# Nanobody variants against a MerR-type HTH domain

The starting design is a nanobody resting on a mostly helical face of an HTH merR-type domain-containing protein from the Terrabacteria group. Structures and binding effects are all computed, so they may be mistaken.

Target: MYIKEVSKLYGVKEETLRYYEKIGMIPPVHRTESGIRDYSKEDLGWVENALCMRRAGMPVSAIAEYVQLTMQGDETLKERLNLLMDQKRNLENERAQLDAMITRISGKIDYFRKKMETRL

Starting nanobody: EVQLVESGGGLVQPGGSLRLSCAASDYTLSFFSVGWYRQAPGKGREFVAAISFLGGTAYADSVKGRFTISRDNSKNTVYLQMNSLRAEDTAVYYCAAWSLGPFGRDYWGQGTQVTVSS

In silico complex, binder last:
């Protein structure tokens, strides 16, 4: 898949995709014999990893560190696991906060519905 | 192991239409990006269309305006609507899914044959 299609698939500018590779948020992308970027499924998986981690609030430097640890091989498995567990915990905390806010709003909705019913 | 199953292939005349389906058992496709690839005899697999886990779509230039990828989460199915079919569209069509980052296995279907012939 060429960079134009990848850009459309994820709603990300081509310049941003090149930047991700340049700063190490994704590993070097597979290339054709003529040197044109030809994103494999593995390369797309890395693009999705970068996008997901950015949306979850991970700094660019932390994502690049994760990629570098992965490129070093199995000796860094524990370090990579810890980075992912920390990110999962952060997401779980954000979900819990959203759930709490939904509960508060639901209580207000129930109060007003009951108040409207008693005025009938 | 989760298996992808393609269906809807067949023989069609030039200018005709087909709709391919990609389904998974015990596997929620809406959590994954899904792509269609094709392989003509003696050639490598080429990208046709994809729908991301974010709902964005992309198409190869050779199929733009003729093919449409879609997802029906209630049926856990991804479709490829192929219109205005040409002889050069003749290939085995593969459905594939990929996960976030390098942890995902390549999930491929077994393929479905599409033949465009007068």
């Amino acid at each position: 898949m060429y960079i134009k299609e990848v850009s459309k698939l994820y709603g990300v500018k081509e310049e941003t995709l090149r930047y991700y590779e340049k700063i190490g948020m994704i590993p070097p992308v597979h290339r054709t014999e003529s040197g044109i970027r030809d994103y494999s499924k593995e390369d797309l998986g890395w693009v999705e990893n970068a996008l997901c981690m950015r949306r979850a609030g991970m700094p660019v430097s932390a994502i690049a560190e994760y990629v570098q640890l992965t490129m070093q091989g199995d000796e860094t498995l524990k370090e990579r696991l810890n980075l992912l567990m920390d990110q999962k915990r952060n997401l779980e905390n954000e979900r819990a906060q959203l759930d709490a806010m939904i509960t508060r709003i639901s209580g207000k909705i129930d109060y007003f519905r009951k108040k409207m019913e008693t005025r009938l | 192991e989760v298996q992808l199953v393609e269906s809807g292939g067949g023989l069609v005349q030039p200018g005709g239409s087909l709709r391919l389906s990609c389904a998974a058992s015990d596997y929620t496709l809406s959590f994954f990006s899904v792509g269609w690839y094709r392989q003509a005899p003696g050639k490598g697999r080429e990208f046709v269309a994809a729908i991301s886990f974010l709902g964005g779509t992309a198409y190869a230039d050779s199929v733009k305006g003729r093919f449409t990828i879609s997802r029906d989460n209630s049926k856990n199915t991804v479709y490829l609507q192929m219109n205005s079919l040409r002889a050069e569209d003749t290939a085995v069509y593969y459905c594939a899914a990929w996960s976030l980052g390098p942890f995902g296995r390549d999930y491929w279907g077994q393929g479905t044959q599409v033949t465009v012939s007068s």

Numbering is sequential along each chain, not by an antibody scheme. The nanobody's CDR2 covers target L9 and Y10, while CDR3 runs from target K41 past E48 to Y66. Every replacement is in the nanobody, and each variant is built from and compared with the template, the best design so far.

## S99->N + D106->S

In CDR3, S99 grazes target G45 and E48, and D106 forms a salt bridge with target K41. The pair is predicted to strengthen binding and becomes the template. N99 stays peripheral and S106 rests against K41 without the bridge, so these contacts do not explain the gain.

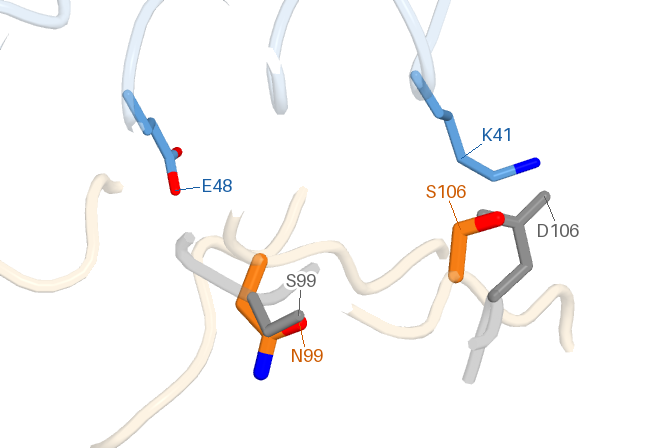
D106->S and S99->N near target K41 and E48, with old side chains gray, new ones orange and target residues blue. Dashes in these pictures mark polar contacts in a single prediction; some don't hold up in repeat predictions, and the text doesn't count them.

## S52->Y + W98->S

CDR2's S52 sits against target L9 and Y10. CDR3's W98 touches target M1, K41 and L44 and hydrogen-bonds to Y10 and E48. The predicted loss is large, with no reliable pose. Tyrosine may crowd position 52, while serine probably cannot fill the tryptophan's space.

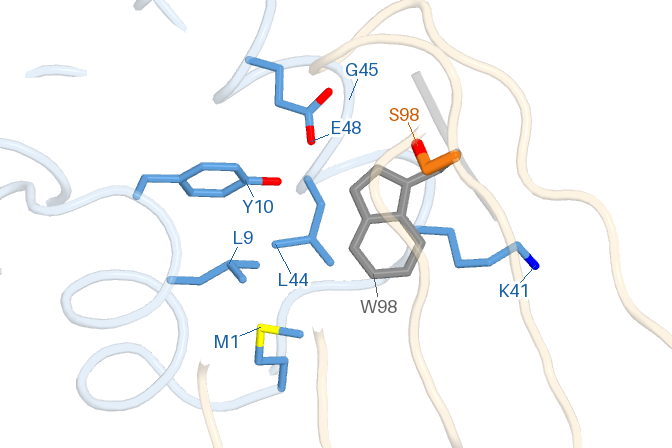
W98->S overlaid on the template's pose, near target Y10, K41, L44 and E48.

## S33->Y + I51->M + N99->Y + G101->L

CDR1's S33 hydrogen-bonds to target E48, and G101 to the backbone of target G45. I51 skims target L9, and N99 skims G45 and E48. By the model, this variant is far less likely to bind, and its placement is uncertain. Added bulk around E48 and G45 may hold the surfaces apart.

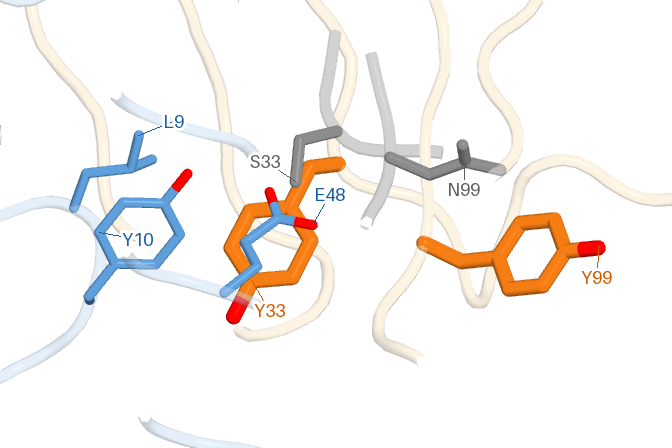
S33->Y and N99->Y near target L9, Y10 and E48.

## F53->Y + L54->R + L100->A + F103->P

F53 and L100 both contact target E48 and C52, L54 brushes target R55, and F103 reaches target Y66, R80 and L84. The combination is predicted to be advantageous and becomes the template. Y53 keeps E48, R54 lies along R55 despite their like charges, and A100 meets E48 and N49. P103 has no lasting contact, but its neighbor P102 gains target Y66. Proline may reshape the loop, though no replacement can be credited alone.

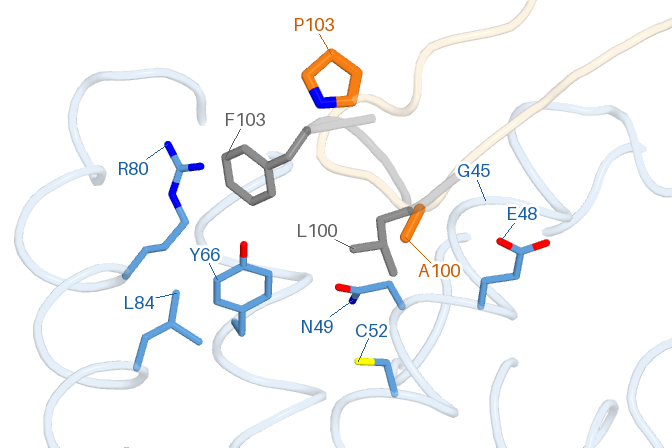
L100->A and F103->P near target E48, N49, C52 and Y66.

## Y53->N + Y59->K

In CDR2, Y53 leans on target E48 and Y59 grazes target E5. Predicted binding hardly changes, and the template stays. N53 nearly loses E48, K59 remains marginal, and nanobody D61 gains a salt bridge to target K4. The ring at 53 seems dispensable here.

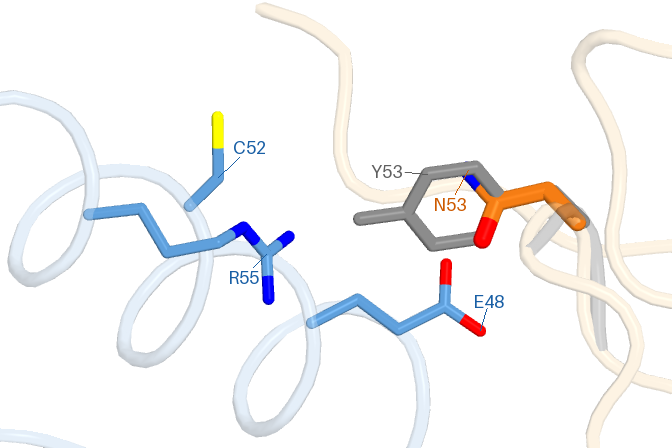
Y53->N near target E48, C52 and R55.

## Y53->N + R54->K + W98->Q + S106->T

Y53, R54 and S106 touch target E48, R55 and K41 respectively, and W98 spans target M1, Y10, K41, L44 and E48. The set is predicted to weaken binding sharply, leaving no dependable pose. With Y53->N tolerated earlier and two conservative replacements, losing the tryptophan is the likeliest cause.

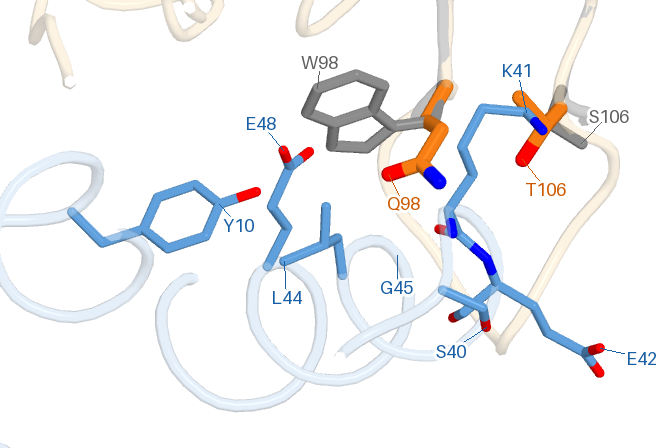
W98->Q and S106->T overlaid on the template's pose, near target Y10, K41, L44 and E48.

## S52->N + T57->L

S52 contacts target L9 and Y10, while T57 skims target K8 and L9. The pair is predicted to be tolerated, without displacing the template. N52 keeps both contacts and adds a hydrogen bond to L9's backbone, and L57 stays peripheral. A compact polar side chain appears to fit at 52.

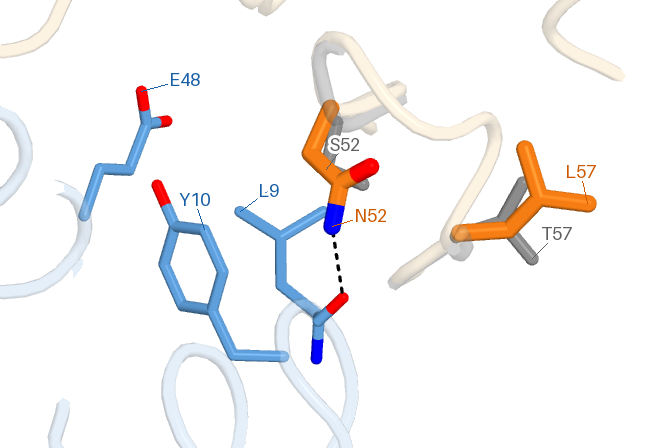
S52->N and T57->L near target L9, Y10 and E48.

## R54->Q + S106->D

R54 lies along target R55, and S106 against target K41. The result is a predicted loss. Q54 only brushes R55, D106 restores the salt bridge, and nanobody P102 loses target Y66 and T70. An exposed salt bridge may not repay the cost of shedding water, although the two replacements are not separated.

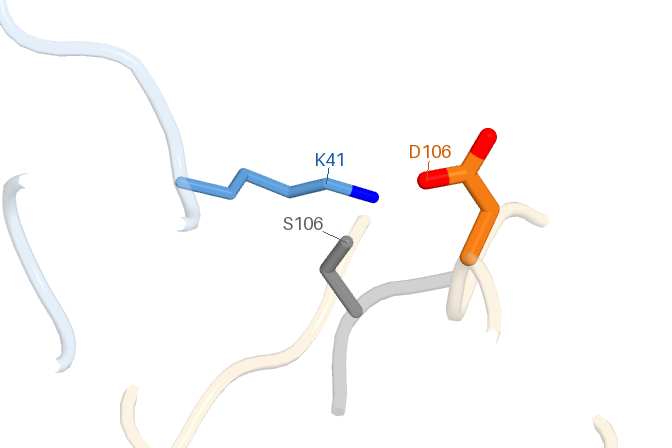
S106->D beside target K41.

## I51->E + R54->P + G56->L + P102->A

I51 and G56 graze target L9, R54 touches target R55, and P102 nestles against target W46, Y66 and T70. These replacements are predicted to weaken binding. A102 keeps all three partners, L56 gains L9 and Y10, and E51 stays marginal. P54 leaves R55, while nanobody Y53 and A58 lose target E48 and K8. An inward-facing charge or a new proline may distort CDR2.

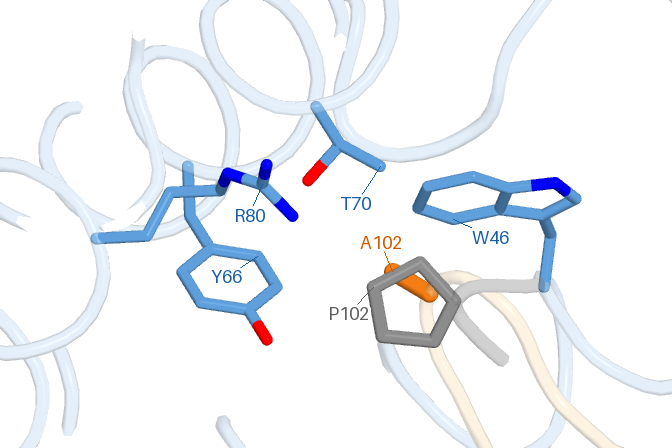
P102->A near target W46, Y66 and T70.

## A100->L + P102->L

A100 contacts target E48 and N49, and P102 contacts target W46, Y66 and T70. The model makes this variant less likely to bind. L100 only skims E48, L102 has no stable partner, and nanobody P103 takes over W46. The loop tip appears to shift, perhaps because leucine fits poorly where proline sat.

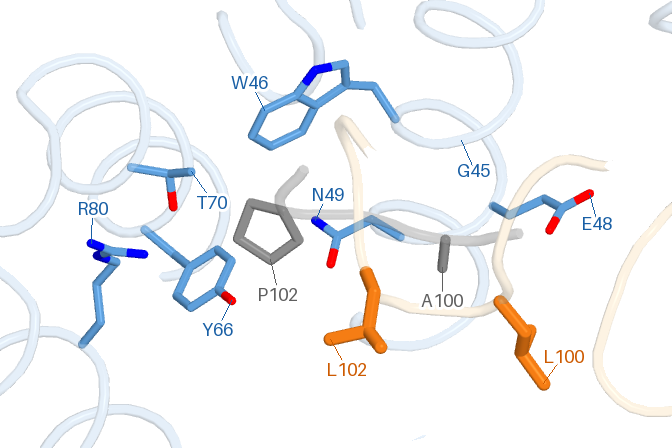
A100->L and P102->L near target W46, E48, Y66 and T70.

## T28->S + A100->S

CDR1's T28 makes no lasting target contact, and A100 touches target E48 and N49. The predicted effect is neutral. S28 stays clear and S100 keeps both partners, although nanobody P102 loses target T70. This polar patch seems to accept a hydroxyl as readily as a methyl.

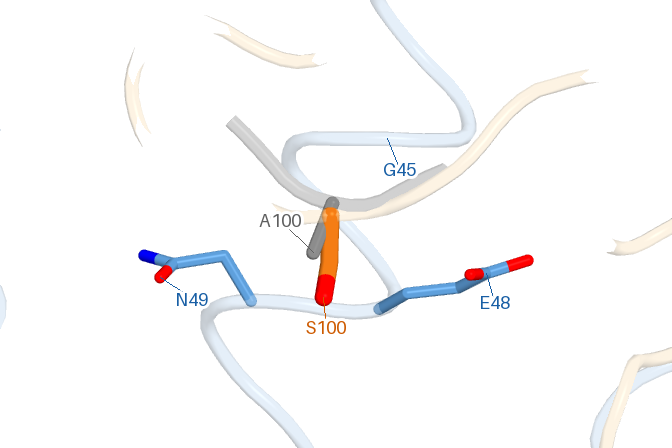
A100->S near target G45, E48 and N49.

## A100->F + Y107->G

A100 sits on target E48 and N49, while Y107 grazes target K41. The model shows no clear gain or loss. F100 extends to target C52, and G107 remains peripheral. Position 100 apparently has room for a ring, with no evident benefit.

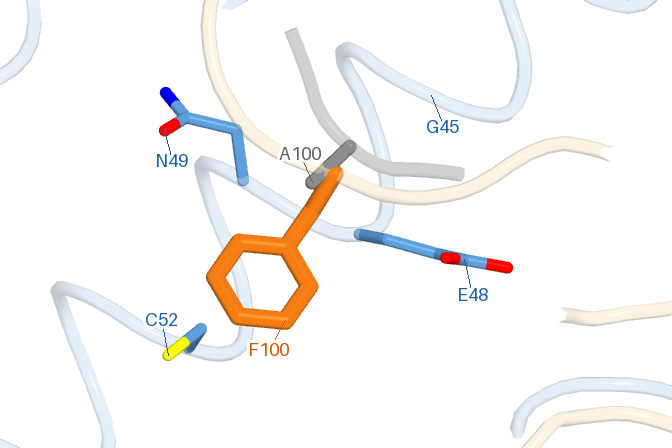
A100->F near target E48, N49 and C52.

## T28->S + R54->G

T28 lies off the interface, and R54 rests on target R55. Both replacements together are predicted to be tolerated. Neither new residue holds a target contact, suggesting that the arginine pairing contributes little overall.

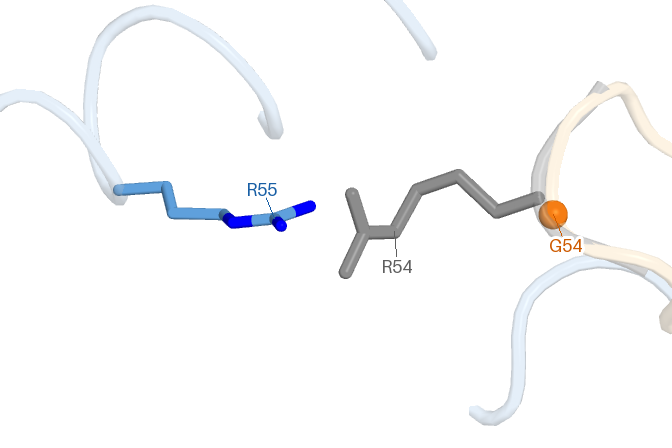
R54->G beside target R55.

## S52->Y + R54->Q + A58->F + A96->D

S52 contacts target L9 and Y10, and A58 contacts target E5, K8 and L9. R54 touches target R55, and A96 target K41. The set is predicted to be severely damaging, and no convincing pose emerges. Two rings probably overcrowd the surface around L9, and a partly buried aspartate could add to the cost.

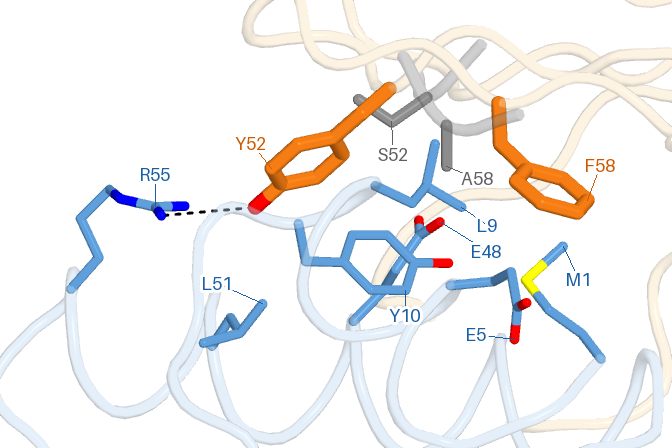
S52->Y and A58->F near target E5, L9 and Y10.

## S52->R + A100->Q

S52 faces target L9 and Y10, and A100 faces target E48 and N49. A large predicted loss follows, without a settled pose. Since position 100 accepts both serine and phenylalanine, suspicion falls on a long, charged arginine against a hydrophobic patch.

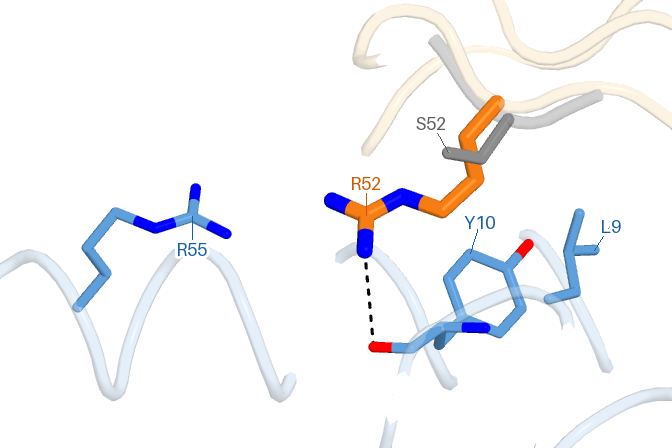
S52->R near target L9, Y10 and R55.

## I51->V + R54->Q + G101->S + Y107->R

R54 contacts target R55. I51 grazes target L9, G101 target G45 and N49, and Y107 target K41. Predicted binding is about level with the template. V51, Q54 and R107 touch only lightly, S101 loses contact, and nanobody P102 leaves target Y66 and T70. Tolerance of Q54 here points toward D106 as the cause of the earlier loss with R54->Q + S106->D.

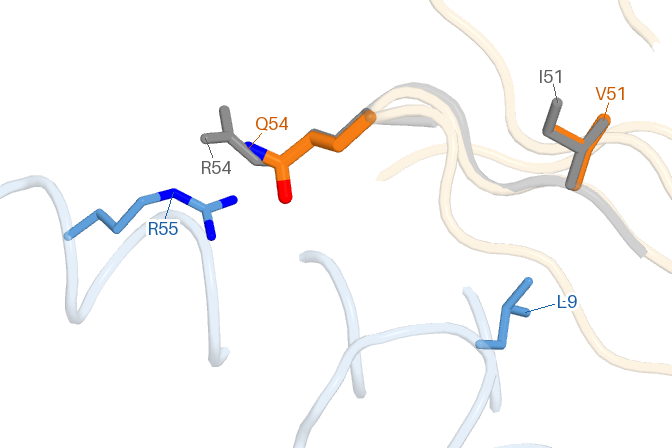
R54->Q and I51->V near target R55 and L9.

## A97->G + W98->M

A97 skims target K41, while W98 touches target M1, K41 and L44 and hydrogen-bonds to Y10 and E48. The pair is predicted to weaken binding greatly. G97 loses contact, and M98 retains only L44. Nanobody S33 and S52 gain hydrogen bonds, but methionine probably cannot replace the indole's broad face and polar NH. Glycine may also loosen the loop.

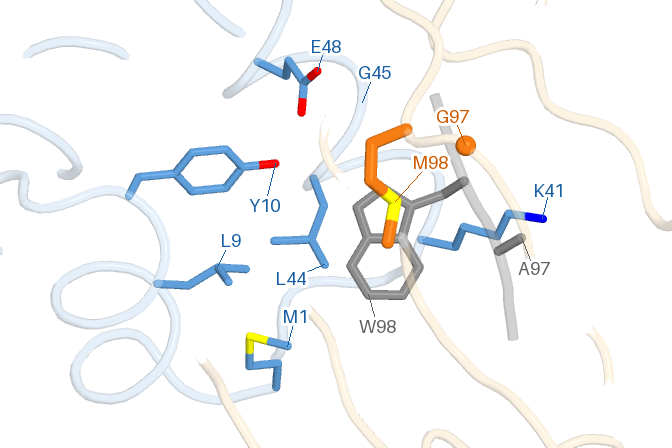
W98->M and A97->G near target Y10, K41, L44 and E48.

## The final design

The best design carries S99->N + D106->S and F53->Y + L54->R + L100->A + F103->P. It is predicted to bind far better than the start, with moderate confidence in the interface.

Final nanobody: EVQLVESGGGLVQPGGSLRLSCAASDYTLSFFSVGWYRQAPGKGREFVAAISYRGGTAYADSVKGRFTISRDNSKNTVYLQMNSLRAEDTAVYYCAAWNAGPPGRSYWGQGTQVTVSS

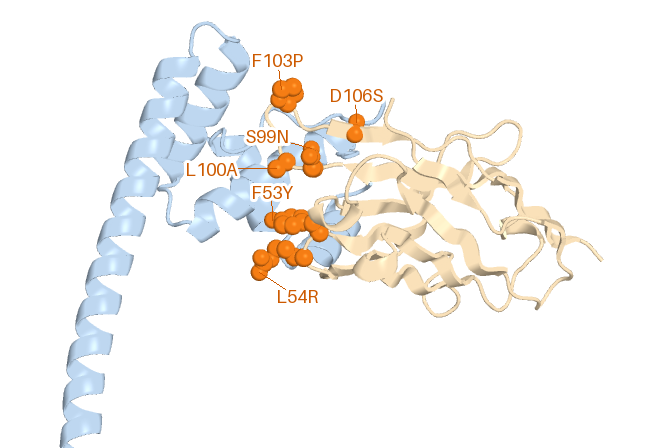
The final complex, target pale blue and nanobody pale orange, with side chains changed from the start as orange spheres.

## What this target wants

The predictions favor tryptophan at nanobody position 98, joining target M1, Y10, K41, L44 and E48. Every variant lacking it fares much worse, though each has other replacements too. Around target L9 and Y10, they favor small nanobody side chains: serine or asparagine at 52, and alanine at 50 and 58. Nanobody S33 supplies another hydrogen bond to target E48.

In CDR3, the model prefers proline at 102 against target W46, and apparently serine over aspartate at 106 beside target K41. Nanobody positions 53, 54, 100 and 107 are more permissive. The replacements to avoid, by these predictions, are bulky residues at 52 or 102, loss of W98, and probably large rings at 33 or 58.